Designing a minibinder for a DUF4031 protein

A tryptophan on one of the target's strands marks the binding site, alongside histidine-bearing loops and a helix. The target is a DUF4031 domain-containing protein from Pseudomonadota, possibly a single domain of it, and the binder is a helical protein of 79 residues. Every structure and every verdict on binding here comes from computation, not measurement.

Target sequence: MTVYVDNEQIQWRGKLWCHMVADTLPELHEFAQKLGLRRSWFQDHGQYWHYDITVSKRNMALALGAVPGDKRTIVTCAKKLKEEN

Starting binder: SSAERVLRYAKWLVYILSALEEGGSRRTRRLVRKAKARIRAKARRPGTTLKELDALFMRHLAVINEAQAEDEAASGPPQ

Here is the predicted structure of the unmutated complex.
């Protein structure tokens, strides 16, 4: 099981946001639950599924074993999550 | 709000397009930059839906994928 987080830090509504994906959807949702993420941060519109997470949650994710991922890794995983679910 | 969701989705679509730009040919990079501009502009128009923005993205993605396939067919291994 591998969870990937980027460090994009997109400004939105007064916070900085990054993306989180995983190898499978069950792994992604289970890890998100451990982080206390809101379900509404899961983005399942279109063909590239992911969570939006704040920088604070990214820090927690890394402490819990998430791996830094580059844009290509994030996009590849996001596409695969849609394709396999 | 709906408008806020559209703007947030546009940022994600631009992120995806940026990943495609990495290591691309000059033609591919130009097509990606055009796509980003069109996505940003569409997202700012009042009344734009997530579905409309996604459809525009998919049209640009198809063009970019075609260009990449043509580049691969026309050349040998990358330098």
């Amino acid at each position: 099981m591998t969870v990937y987080v980027d460090n994009e830090q997109i400004q939105w509504r007064g916070k900085l946001w990054c993306h989180m994906v995983a190898d499978t959807l069950p792994e992604l949702h289970e890890f998100a639950q451990k982080l206390g993420l809101r379900r509404s941060w899961f983005q399942d519109h279109g063909q590239y599924w992911h969570y939006d997470i704040t920088v604070s949650k990214r820090n927690m994710a890394l402490a819990l074993g998430a791996v830094p991922g580059d844009k290509r890794t994030i996009v590849t995983c996001a596409k695969k999550l849609k394709e396999e679910n | 709000s709906s408008a806020e969701r559209v703007l947030r989705y546009a940022k994600w679509l631009v992120y995806i397009l940026s990943a495609l730009e990495e290591g691309g040919s000059r033609r591919t990079r130009r097509l990606v930059r055009k796509a980003k501009a069109r996505i940003r502009a569409k997202a700012r128009r009042p009344g734009t839906t997530l579905k409309e923005l996604d459809a525009l993205f998919m049209r640009h993605l198809a063009v970019i994928n075609e260009a990449q396939a043509e580049d691969e067919a026309a050349s040998g291994p990358p330098q």

The binder lays its first helix across the site, with further contacts from its third. Each mutant is made from, and compared with, the best design so far, called the template. Both chains have a tryptophan at position 12, so ownership matters.

1. Does the binder substitution Trp12Gln leave the target bound more firmly? No, far less firmly, by prediction. The binder's tryptophan nestles against target His19, Tyr48, His50, Ile74 and Ala78 and hydrogen-bonds to the Tyr48 backbone. The mutant has no reliable pose, probably because glutamine cannot replace that broad aromatic surface.

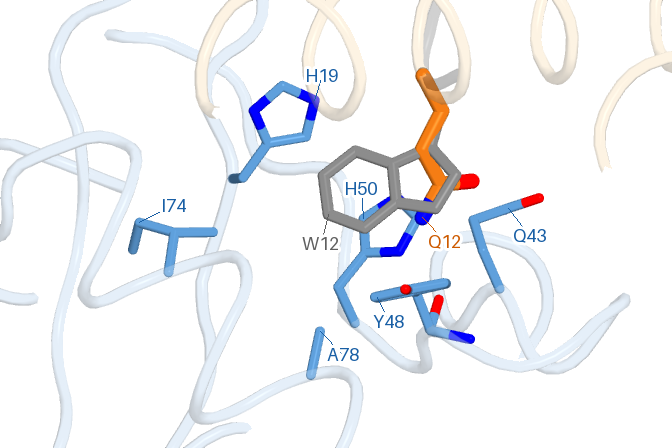
Trp12Gln overlaid on the template's pose near target His19, Tyr48 and His50, with the old side chain gray, the new one orange and target residues blue. Each close-up shows one of several predicted models, with close polar atoms joined by dashes; only those that persist from model to model count as bonds in the text.

2. What does Tyr9Arg do to binding? It is predicted to weaken it greatly. Binder Tyr9 rests against target His45, whereas the arginine mutant cannot be placed with confidence. A flexible, charged chain may be a poor substitute for a ring beside this histidine.

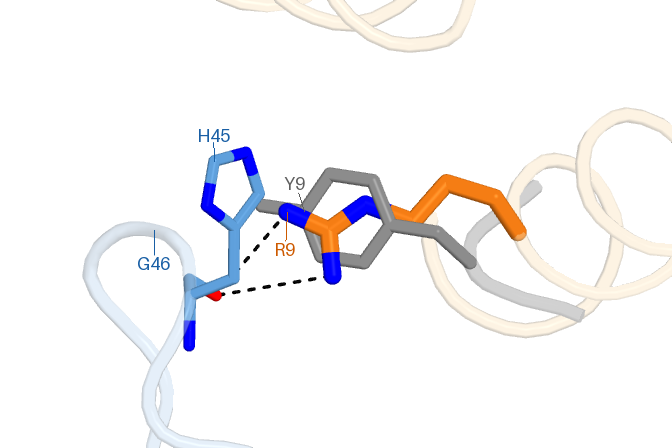
Tyr9Arg beside target His45 and Gly46.

3. Would Arg5Leu with Ile16Leu be a step backward? Yes, predicted binding worsens sharply, and the pose becomes uncertain. Binder Arg5 has no steady contact, while Ile16 fits against target Tyr48 and Val75. Leucine's different branching may spoil that fit, but the two effects cannot be separated.

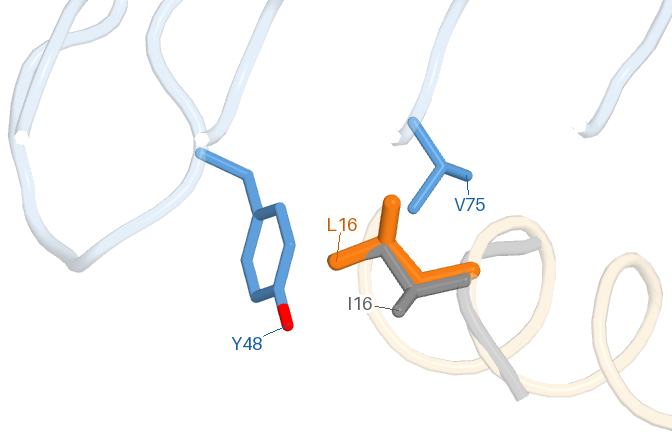
Ile16Leu beside target Tyr48 and Val75.

4. Does Leu7Gly help, hurt or make no difference? It hurts badly in the model, leaving no dependable pose. Binder Leu7 lies against target Trp12. Glycine removes that hydrophobic contact and tends to loosen helices, and either effect could be responsible.

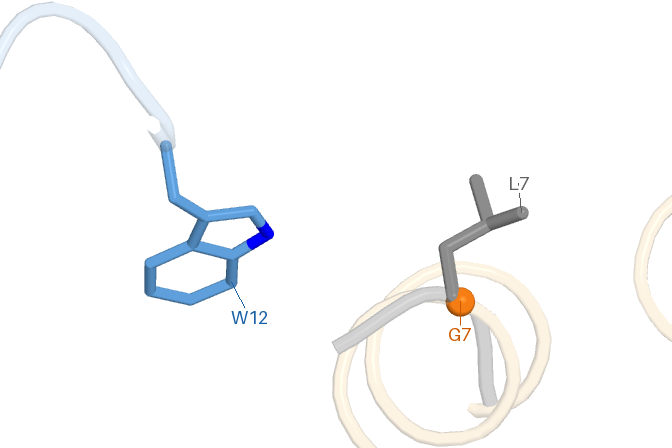
Leu7Gly beside target Trp12.

5. Is the target held more firmly after Arg8Lys? No, about as firmly, by prediction, so the template stays. Lysine keeps arginine's contact with target Trp12 and adds a salt bridge to target Asp52, while binder Lys11 gains a hydrogen bond to the target's Gln11 backbone. New polar contacts need not bring a net gain.

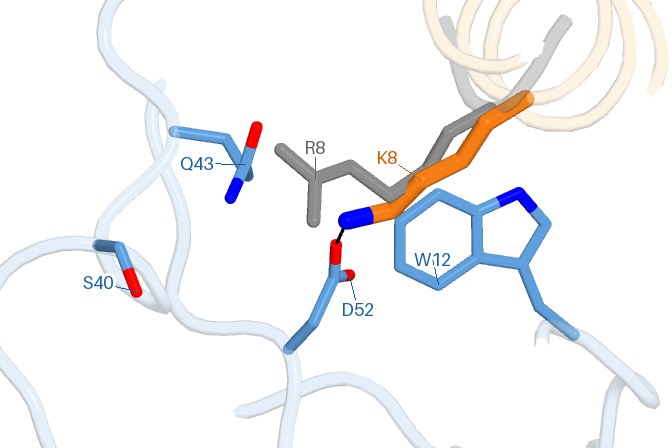
Arg8Lys near target Trp12 and Asp52.

6. What do Tyr9Phe and Lys11Gly do together? They weaken predicted binding, and no trustworthy pose emerges. Phenylalanine lacks the hydroxyl of the tyrosine beside target His45, and glycine removes a side chain that leans on target Trp12. Either loss could matter.

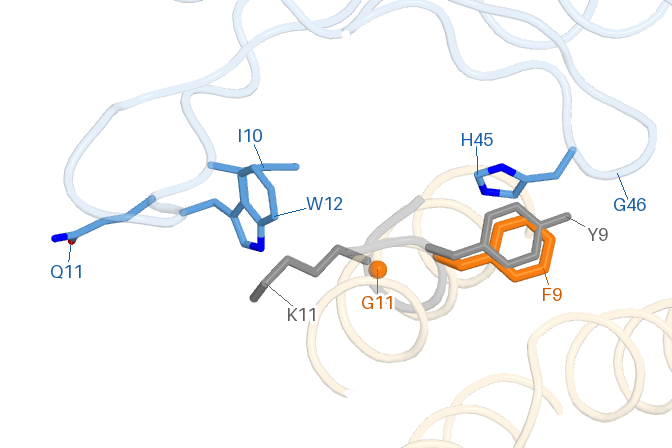
Tyr9Phe and Lys11Gly near target Trp12 and His45.

7. Would Lys11Arg with Glu22Lys set the binder back? Yes, modelled binding worsens and the pose is left in doubt. Binder Lys11 touches target Trp12, and Glu22, in a loop, only grazes target Lys71 and Arg72. A positive charge at 22 might repel that basic pair, though the bulkier arginine at 11 could also be at fault.

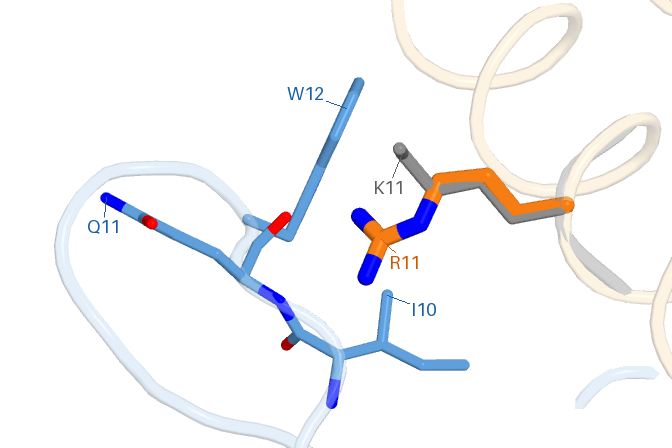
Lys11Arg overlaid on the template's pose near target Ile10, Gln11 and Trp12.

8. Is Tyr15His helpful, harmful or neutral? Very harmful, the prediction says, with no convincing pose. Binder Tyr15 hydrogen-bonds to target Asp6 and also lies against target Glu8, His19, Lys71, Ile74 and Val75. Histidine is probably too short to reach the aspartate while filling this partly polar, partly hydrophobic pocket.

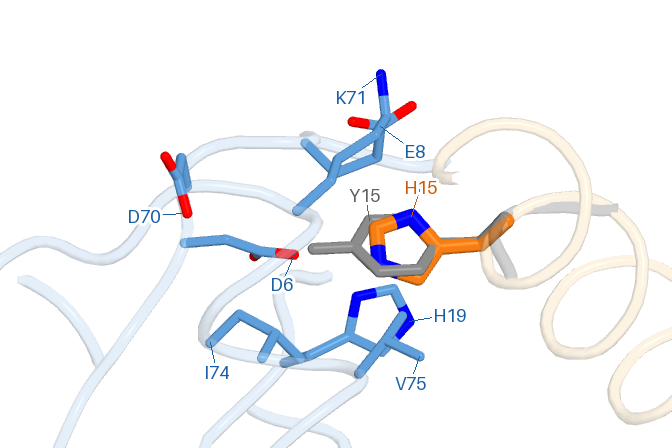
Tyr15His overlaid on the template's pose near target Asp6, His19 and Lys71.

9. Do Glu4Asp and Arg8His give a firmer hold on the target? Yes, a firmer one is predicted, and this mutant becomes the template. Both old residues simply lie against target Trp12. The new ones keep that contact, while Asp4 adds hydrogen bonds to Trp12 and a salt bridge to target Arg13, and His8 hydrogen-bonds to target Asp52. Binder Lys11 also bonds to the target's Gln11 backbone. The shorter side chains seem to place their polar groups well, but neither earns the credit alone.

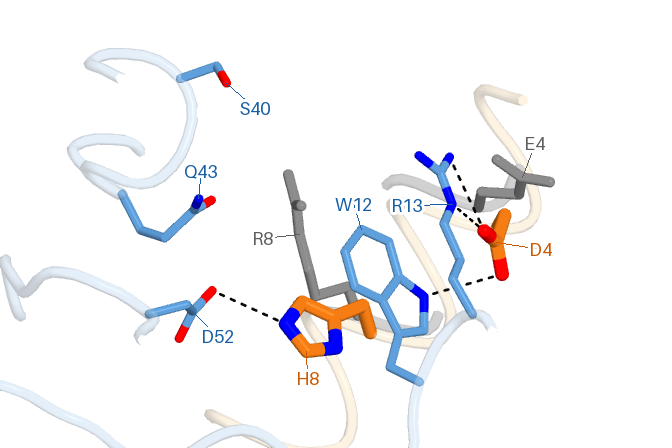
Glu4Asp and Arg8His near target Trp12, Arg13 and Asp52.

10. How does binding respond to Asp4Glu with Tyr15Glu? It is predicted to fall steeply, with no settled pose. The reversal at 4 gives up the aspartate that bonds to target Trp12 and Arg13. Glutamate at 15 removes a ring and brings negative charge toward target Asp6 and Glu8. That change is the likelier culprit, since the starting design docks with Glu4.

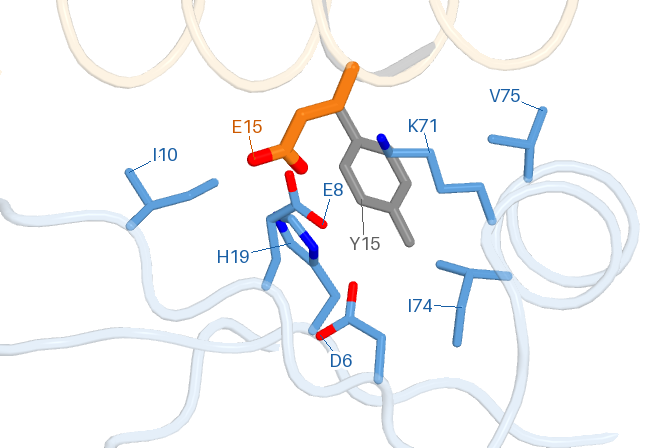
Tyr15Glu overlaid on the template's pose near target Asp6, Glu8 and His19.

11. Would Tyr9Glu be a step backward? Yes, computed binding worsens. Glutamate still touches target His45 and hydrogen-bonds to it, but tyrosine's bond to that residue's backbone is gone. So are binder His8's bond to target Asp52, binder Trp12's bond to the target's Tyr48 backbone, and binder Leu50's contact with His45. The tyrosine appears to help seat the wider interface.

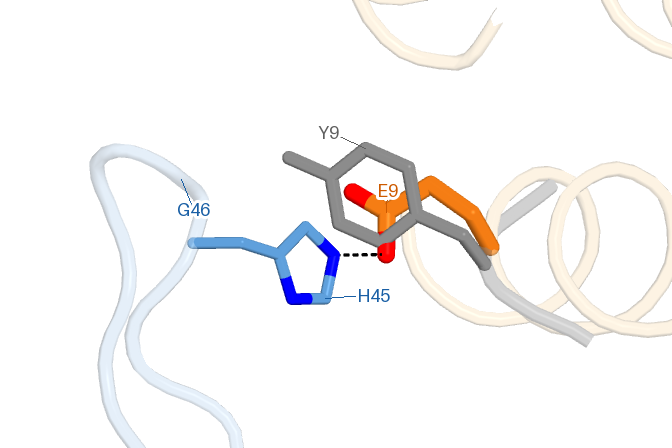
Tyr9Glu beside target His45 and Gly46.

12. Do Ala19Met and Leu50Phe help, hurt or change nothing? They hurt predicted binding. Methionine keeps alanine's contacts with target Lys71 and Val75 and also reaches Arg72, while phenylalanine touches target His45 as leucine does. The contacts do not explain the decline, though the added bulk may crowd the fit.

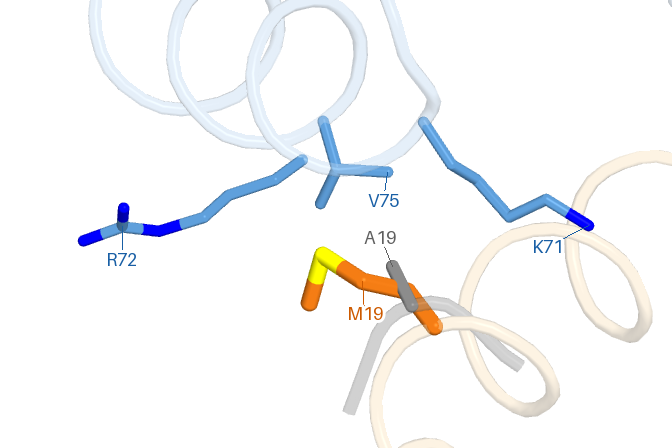
Ala19Met beside target Lys71, Arg72 and Val75.

13. Does Lys51Glu leave the target bound more firmly? Yes, in the model, and the substitution is carried forward. The lysine, in the binder's third helix, has no lasting contact, whereas glutamate settles against target His45. An acid may suit a histidine neighbour better than a base does, although no salt bridge appears.

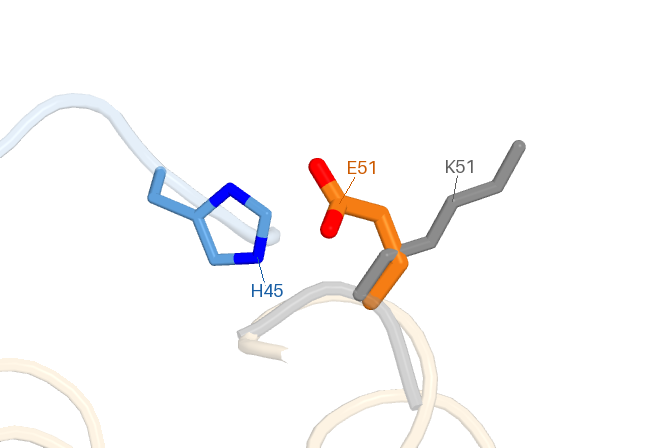
Lys51Glu beside target His45.

14. What does Arg5Glu do to binding? It strengthens predicted binding and joins the template. The arginine has no stable partner, but glutamate forms a salt bridge with target Arg13, and binder Asp4 picks up a backbone hydrogen bond with target Trp12. Swapping likely repulsion for attraction plausibly steadies this end of the helix.

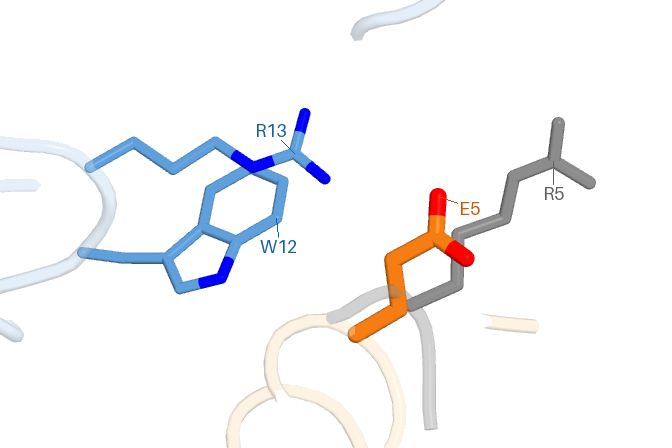
Arg5Glu near target Trp12 and Arg13.

15. Would Glu5Arg with Ile16Val cost the binder ground? Yes, a great deal, by prediction. The salt bridge from position 5 to target Arg13 disappears, as do binder Asp4's hydrogen bonds to target Trp12 and binder Lys11's to target Gln11. Valine still touches target Tyr48 and Val75, and binder Ala19 gains a backbone hydrogen bond with target Arg72. Undoing the previous gain probably explains part of the drop, and the smaller valine may add to it.

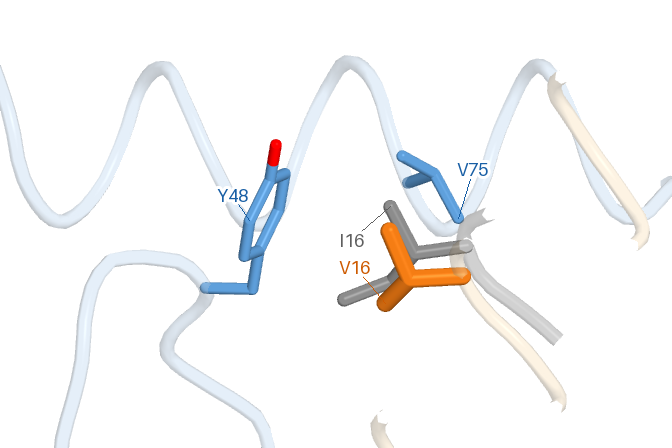
Ile16Val beside target Tyr48 and Val75.

16. Are Tyr9Leu and Ala19Val a help, a hindrance or neither? A severe hindrance to modelled binding. Leucine only brushes target His45, where tyrosine sits snugly. Valine adds target Arg72 to alanine's contacts with Lys71 and Val75. Losing the tyrosine fits earlier results, but valine's branching and weaker helix preference could contribute too.

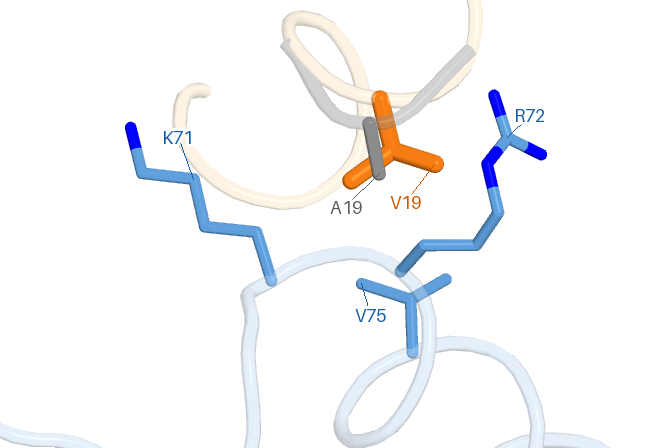
Ala19Val beside target Lys71, Arg72 and Val75.

17. Is the target bound more firmly with Ile16Val and Glu51Arg? No, much less firmly, the model suggests. Valine again keeps isoleucine's partners, target Tyr48 and Val75, yet binder Trp12 loses its hydrogen bond to the Tyr48 backbone. Glu51 only skims target His45 in this template, and arginine makes no steady contact at all. Looser packing at 16 and restored positive charge at 51 are both suspects.

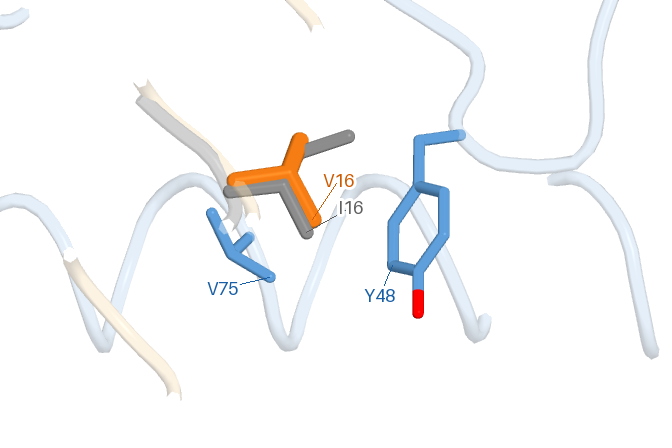
Ile16Val near target Tyr48 and Val75.

18. What do Phe57Thr and Pro77Gly do to binding? They strengthen it in the prediction, and both enter the template. Binder Phe57 touches target Tyr48, but threonine makes no consistent contact, and position 77, in the binder's tail, stays free of the target before and after. These contacts leave the gain unexplained.

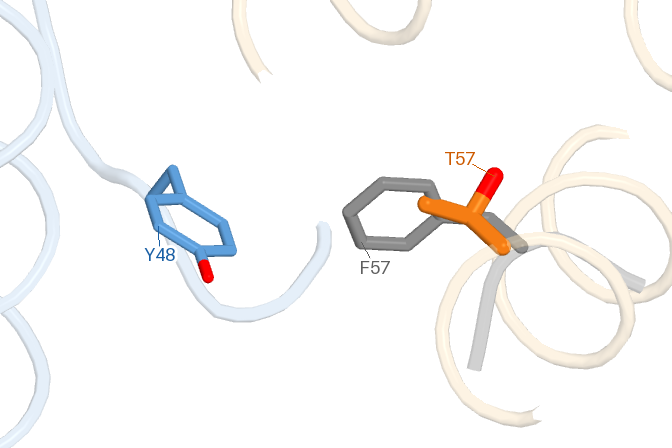
Phe57Thr near target Tyr48.

19. Would Tyr15Arg with Asp54Ala be a step backward? Yes, predicted binding worsens greatly, and no credible pose remains. Binder Asp54 has only glancing contact with target His45 and Gly46, whereas Tyr15 fills its pocket and bonds to target Asp6. Arginine could in principle pair with that acid, but losing the tyrosine's shape is the likelier cause, as with histidine and glutamate.

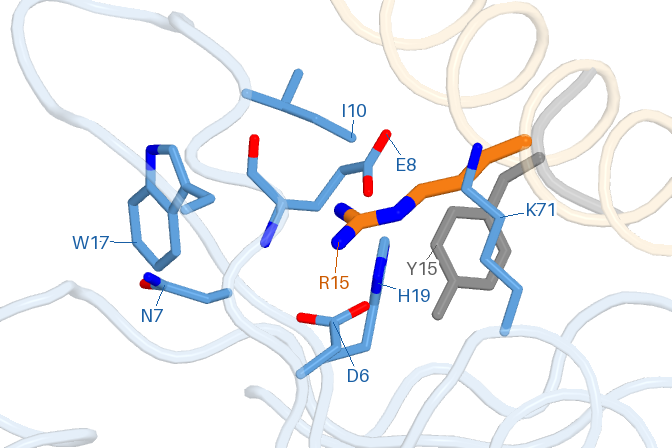
Tyr15Arg overlaid on the template's pose near target Asp6, Glu8 and His19.

The best design overall is mutant 18, which carries Glu4Asp, Arg5Glu, Arg8His, Lys51Glu, Phe57Thr and Pro77Gly. It is predicted to bind far better than the starting design, with a confidently modelled interface.

Final binder: SSADEVLHYAKWLVYILSALEEGGSRRTRRLVRKAKARIRAKARRPGTTLEELDALTMRHLAVINEAQAEDEAASGGPQ

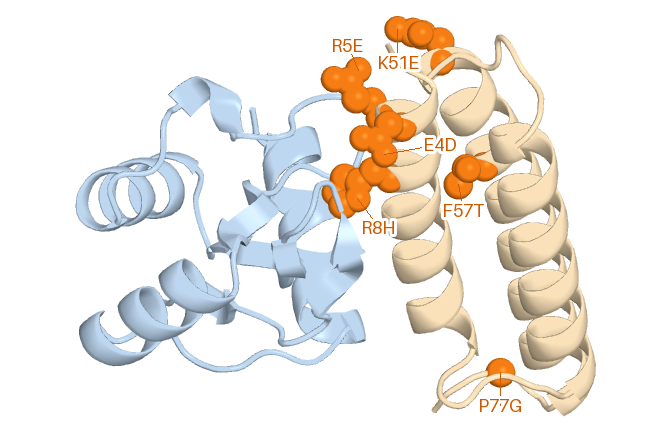
The final complex, with the target pale blue, the binder pale orange and side chains that differ from the start as orange spheres.

The predictions favor three aromatic anchors on the binder's first helix: Tyr9 against target His45, Trp12 among target His19, Tyr48 and His50, and Tyr15 reaching target Asp6. Each combines ring packing with a hydrogen bond, and every mutant replacing one fares worse. Beside them, the predictions favor isoleucine at 16 and a small alanine at 19 against target Val75, although alternatives there appear only in paired substitutions.

Around target Trp12 and Arg13, the model prefers acids at binder positions 4 and 5, with histidine at 8, and keeps Leu7 and Lys11. On the third helix, binder Leu50, Met58 and Leu61 supply hydrophobic contact with target His45, Gln47 and Tyr48, respectively. Glutamate is favored at 51 despite its inconstant contact, and position 57 need not be aromatic.

The predictions argue against replacing the aromatic anchors, putting glycine on the first helix's contact face, or placing positive charge at 5 or 51. More tentatively, they discourage reshaping position 16 or enlarging 19, even when a substitution reaches more of the target.